User: The target is an SCP2 domain-containing protein from Chloroflexota, and the binder is a nanobody.

Target sequence: MAIFNSADHLYSILHLVFEEVRAVPEQIETFTHSNLVIRIRTLEPEAEILLDGRQPPLEVFYGERPGKANLEITLPANLLHAIWLGEERASNAFFSGKIKTKGNFTKAMQLMDLFRECERVYPQIAAKQNLV

Starting nanobody: QVQLVESGGGLVRTGGSLRLSCAASGSIFGSNIFKWYRQAPGLQREWIATILSPGSADYASSVEGRFTGSRENEETVYLYLNNLEPEDTAVYYCEVFHVREQESYWGQGTQVTVSS

Where do they meet?

Model: The site combines the target's helical residues from D8 to L16, a strand carrying V60 and Y62, and helical K128 and Q129. Numbering is sequential along each chain, without an antibody scheme. All structures and outcomes here are computed predictions rather than measurements.

In the nanobody's CDR1, S31 hydrogen-bonds to target D8, and I33 rests on target S12 and H15. In CDR2, L52 lies against target S12, L16 and Q129, while S56 and D58 reach target Q129 and K128. In CDR3, F97, V99, R100 and Q102 together cover target Y11, H15 and Y62. This nanobody is the initial working design.

User: What is the predicted effect of S31V with L52I on binding?

Model: Negative. Valine lacks the hydroxyl that S31 offers target D8, and isoleucine moves the branch of L52 nearer the backbone, which may fit less well against target L16. The variant cannot be placed reliably, so its new contacts are unknown and neither mutation can be singled out.

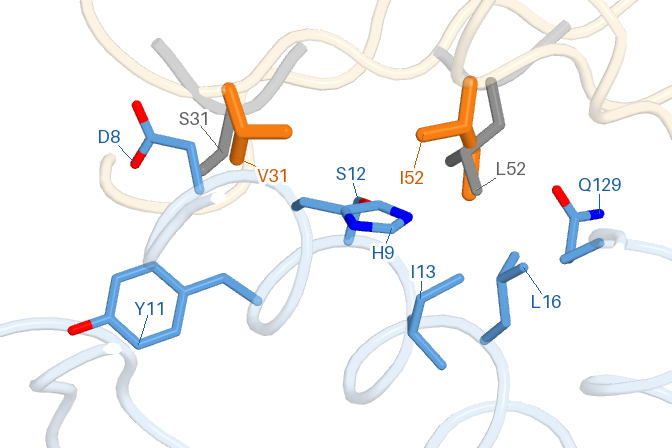
L52I and S31V near target D8, S12, L16 and Q129, with old side chains gray, new ones orange and target residues blue. Only one of the repeated predictions is pictured each time, with dashes for its possible hydrogen bonds; only those that persist from model to model count as bonds in the text.

User: How does the L52Q, V99Y variant compare with the working design in affinity?

Model: It is predicted to fall short. Glutamine puts a polar amide where leucine meets target L16, and tyrosine needs much more room than the valine among target Y11, H15 and Y62. Either could disturb the fit, but there is no dependable model of the complex to confirm it.

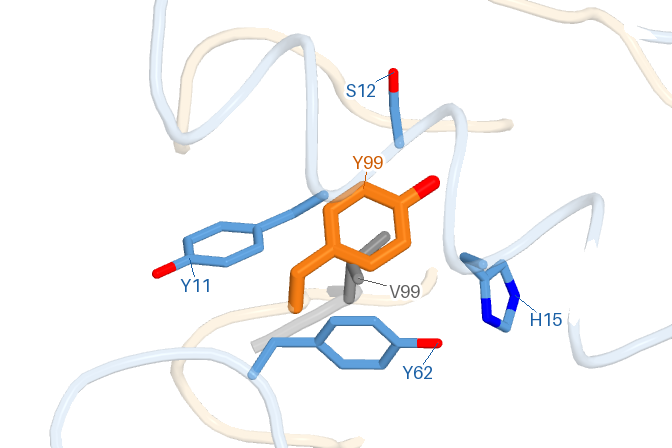
V99Y among target Y11, S12, H15 and Y62.

User: With G30V and V99S, would the binder hold on more firmly?

Model: No, far less firmly, by prediction. Binder G30 only grazes target D8, though valine could restrict the loop's shape. Serine at 99 offers little nonpolar surface to the target rings that V99 touches. Both explanations are inferences, since no clear binding arrangement emerges.

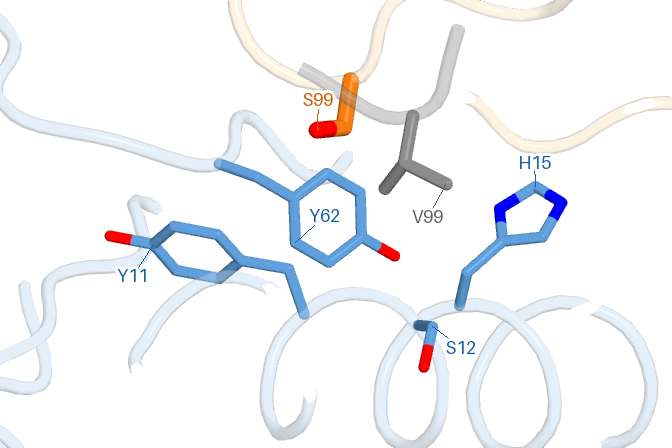
V99S beside target Y11, H15 and Y62.

User: Should the S56P, D58R variant bind worse than the working design?

Model: Yes, it is expected to bind worse. Proline cannot reproduce the hydrogen bond from S56 to target Q129, and arginine puts a positive charge where D58 forms a salt bridge with target K128. Repulsion is plausible, although the new side chains' positions are uncertain.

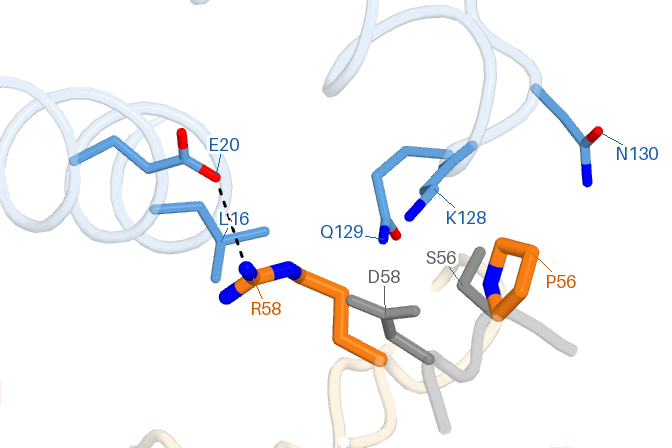
S56P and D58R with target K128, Q129 and N130.

User: Tell me whether S31F with D58L leaves binding better or worse.

Model: Much worse, in the prediction. Two polar residues facing the charged target residues D8 and K128 become hydrophobic, and phenylalanine is far bulkier than serine. Crowding or poor chemical matching could be responsible, but the complex is too uncertain to tell.

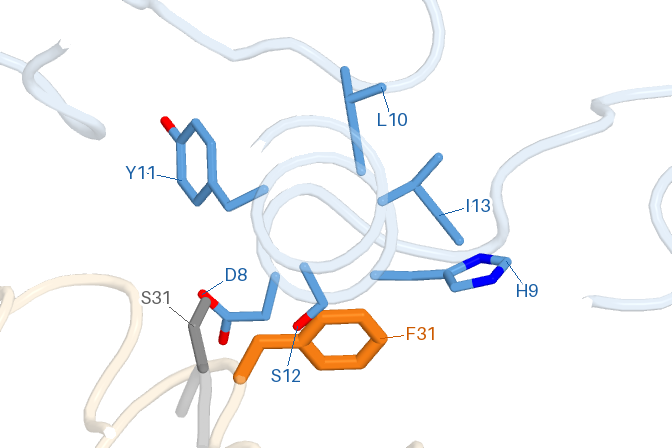
S31F, laid onto the working design's pose, near target D8, H9, Y11 and S12.

User: Up, down, or flat: predicted binding after S53G and S56D?

Model: Down. Binder S53 hardly reaches target H9, but glycine may loosen CDR2. Aspartate replaces the hydroxyl bonded to target Q129 with a charged group that normally cannot donate a hydrogen bond. Without a trustworthy structure, the cause stays open.

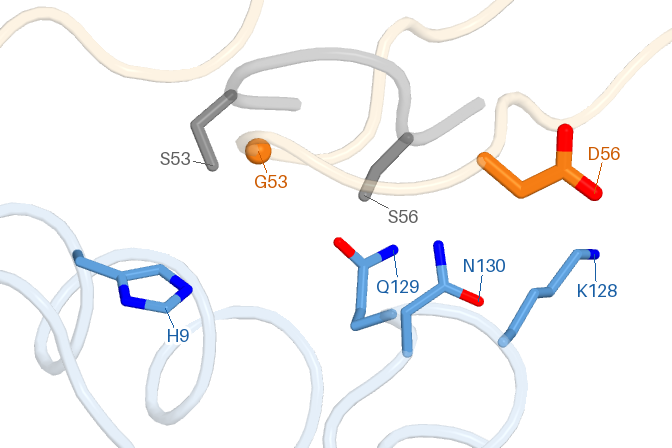
S56D and S53G near target H9, Q129 and N130.

User: What effect do G30Y and S31T have on binding?

Model: Roughly neutral, as computed, so the working design stays. Y30 only brushes target D8, as glycine does. T31 still rests against D8 but loses serine's hydrogen bonds to its side chain and backbone, which suggests that those bonds are not essential.

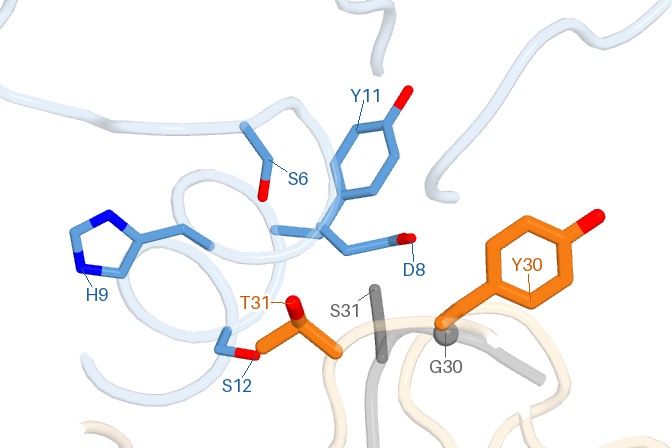
S31T and G30Y around target S6, D8 and Y11.

User: How does the D58S, V99L variant compare in affinity?

Model: Its predicted affinity is below the working design's. Serine gives up the charge that pairs with target K128. Leucine keeps position 99 hydrophobic but is longer than valine, and may suit the space by target Y11, H15 and Y62 less well. No reliable placement is available to separate these possibilities.

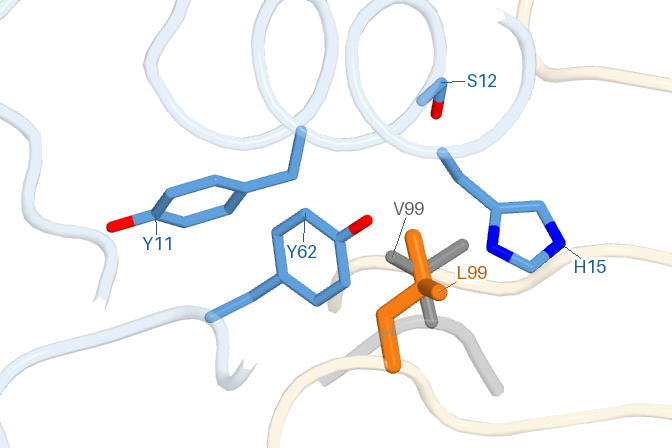
V99L next to target Y11, H15 and Y62.

User: Would S31T with L52N give a firmer hold?

Model: No, the modelled hold is weaker. Asparagine is shorter and more polar than the leucine lying against target S12, L16 and Q129, and the new contacts are unresolved. Since S31T is tolerated alongside G30Y, L52N is the likelier cause, though it is not tested alone.

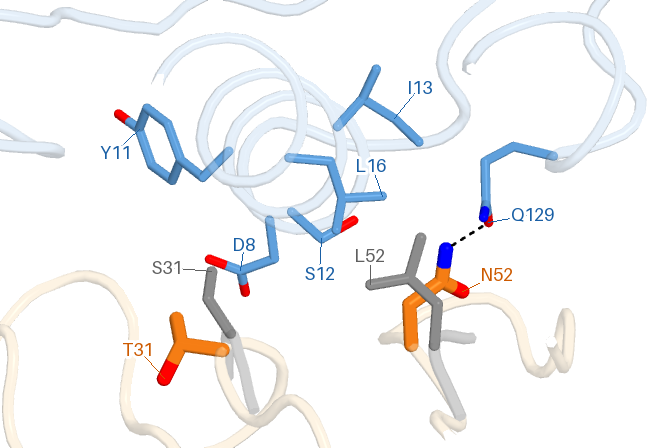
L52N and S31T with target D8, S12, L16 and Q129.

User: Should I33A with D58E bind worse than the working design?

Model: Yes, it is predicted to. Alanine removes most of the side chain touching target S12 and H15. Glutamate keeps the negative charge facing target K128 but adds length. Lost packing or altered reach could matter, though the variant settles into no convincing pose.

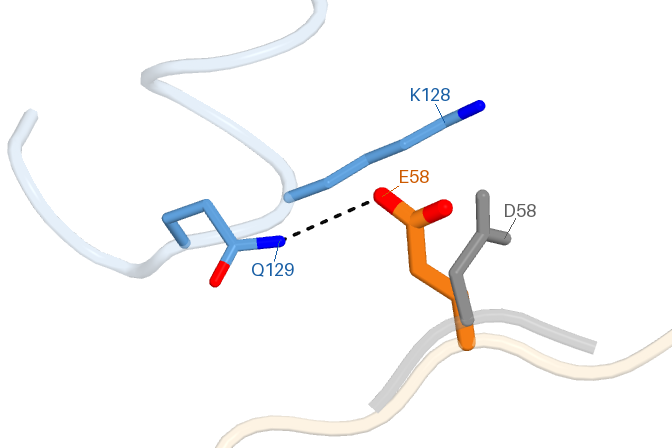
D58E beside target K128 and Q129.

User: Tell me whether S31A with F97L leaves binding better or worse.

Model: Better, by prediction, and this variant becomes the working design. A31 loses the serine hydroxyl but stays against target D8 and hydrogen-bonds to it through its own backbone. L97 touches target H15, as phenylalanine does. Elsewhere, binder I33 gains contact with target L16, and binder Q102 hydrogen-bonds to the backbone of target V60. The smaller side chains may let the loops seat more closely, but the credit belongs to the pair.

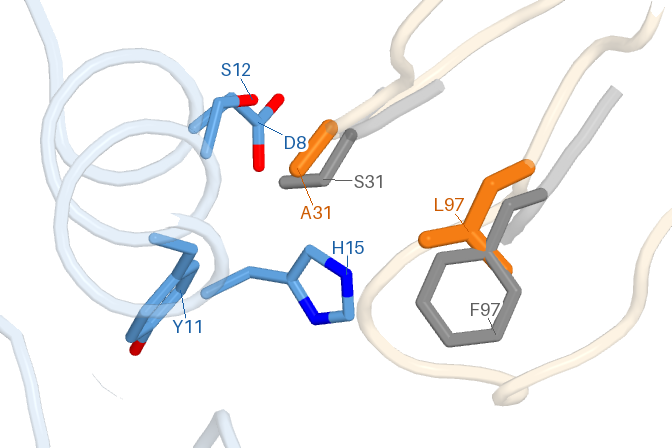
S31A and F97L with target D8, Y11, S12 and H15.

User: Up, down, or flat: predicted binding after L52F and S56N?

Model: Sharply down. In the working design, L52 nestles among target S12, I13, L16 and Q129, where a rigid aromatic ring may not fit. Asparagine also changes the reach of the group that bonds to Q129. The prediction offers no firm picture of the new contacts.

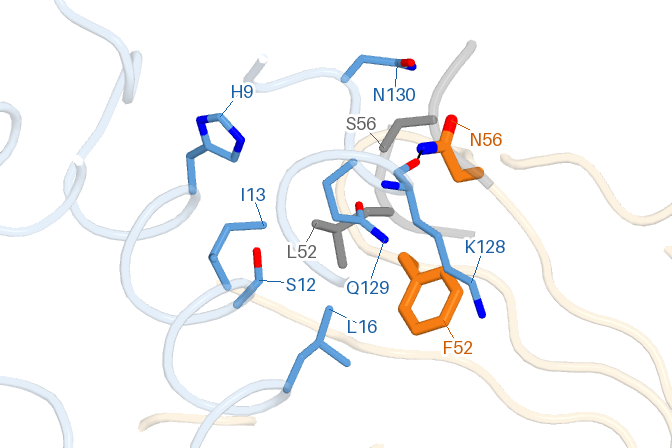
L52F and S56N near target S12, I13, L16 and Q129.

User: What is the effect of T50Y with D58T?

Model: Positive for predicted binding, and both mutations join the working design. T50 scarcely reaches target L16, whereas tyrosine packs against it, plausibly covering more of that hydrophobic side chain. T58 trades the salt bridge with target K128 for a hydrogen bond to target Q129.

Binder P54 also gains contact with target D8 and H9, and the backbone of binder S56 bonds to Q129. In exchange, binder I33 loses contact with target S12 and L16, and binder V99 with target H15. The pair seems to shift the interface toward CDR2.

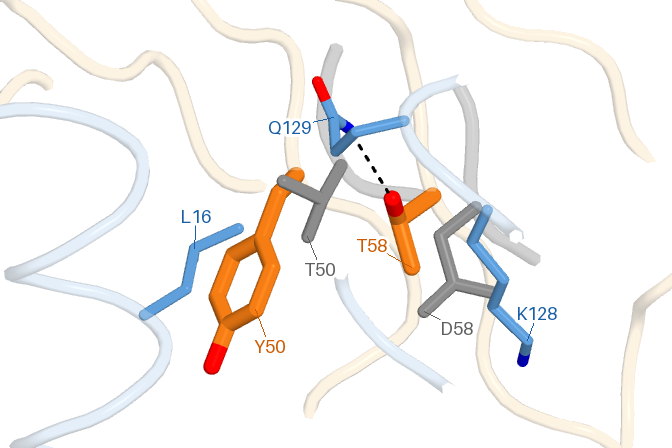
D58T and T50Y with target L16, K128 and Q129.

User: How does the G55P, S56T variant compare with the working design?

Model: It outperforms it in predicted affinity, and both mutations are carried forward. G55 only skims target H9 and Q129, and proline makes no consistent target contact, so any contribution may come from stiffening the loop. Before the change, S56 bonds to target N130 and, through its backbone, to Q129. T56 instead both hydrogen-bonds to Q129 and packs against it. Binder I33 regains target S12 and binder V99 regains target H15, while binder P54 loses target D8.

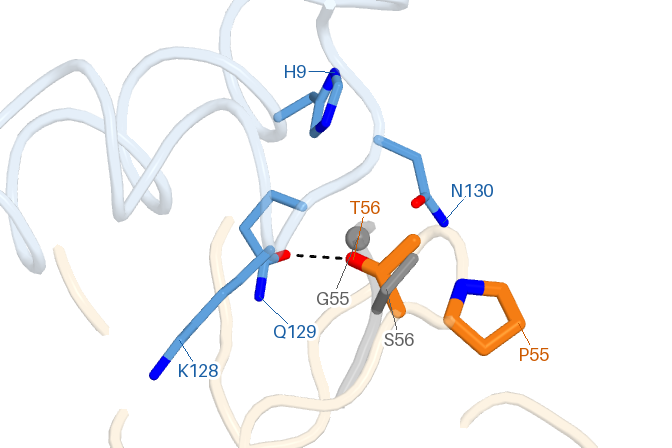
S56T and G55P near target H9, Q129 and N130.

User: With T58D and R100I, would the binder hold on more firmly?

Model: No, it is predicted to hold far less firmly, so neither is kept. D58 restores the salt bridge to target K128 at the cost of the hydrogen bond to target Q129. I100 lies against target Y11 and Y62, as arginine does. These contacts do not explain so large a drop, and either mutation could be responsible.

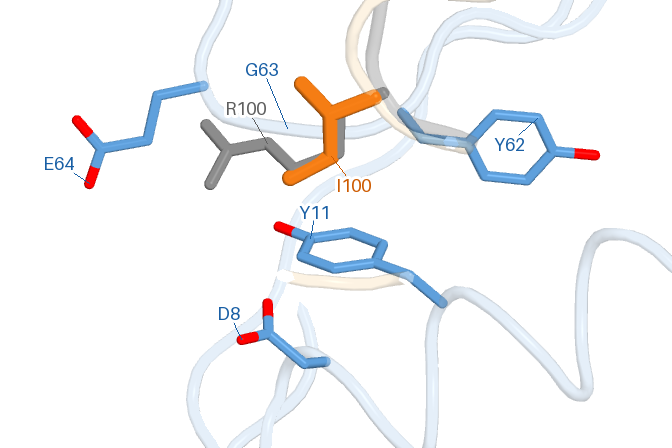
R100I beside target D8, Y11, Y62 and E64.

User: Which design comes out best overall?

Model: The one carrying S31A, T50Y, G55P, S56T, D58T and F97L. It is predicted to bind far better than the starting nanobody, and its interface is modelled with confidence.

Final sequence: QVQLVESGGGLVRTGGSLRLSCAASGSIFGANIFKWYRQAPGLQREWIAYILSPPTATYASSVEGRFTGSRENEETVYLYLNNLEPEDTAVYYCEVLHVREQESYWGQGTQVTVSS

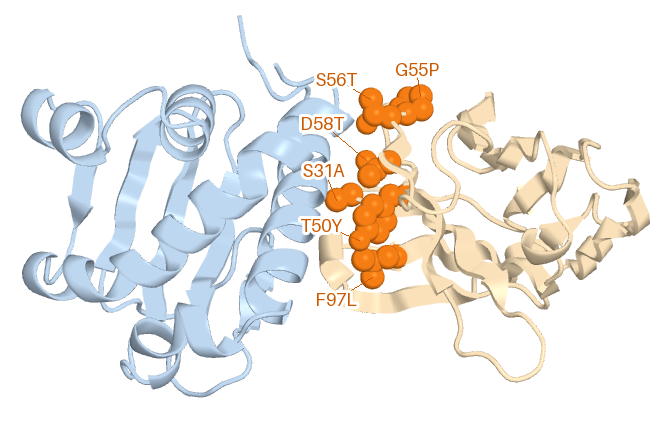
The whole final complex, with the target pale blue, the binder pale orange and side chains that differ from the start as orange spheres.

User: What does this target want from a binder?

Model: The predictions favor compact nonpolar side chains along the target's D8 to L16 stretch: binder A31 against D8 and Y11, I33 against S12, H15 and L16, and L97 against H15. Binder L52 and the larger Y50 cover target L16, while binder P54 meets target H9. Target Q129 is suited by neutral hydrogen-bonding partners, threonines at binder 56 and 58, in a loop with proline at 55. Binder V99 and R100 cover target Y11 and Y62, and binder Q102 bonds to the backbone of target V60.

Because the mutations come in pairs, individual warnings are tentative. The predictions favor keeping binder L52 and V99, since every variant replacing either fares worse, even with a similar side chain. They also argue against a bulky ring at binder 31, trimming I33, placing proline, aspartate or asparagine at 56, and giving up T58 and R100 together, even when that restores a salt bridge.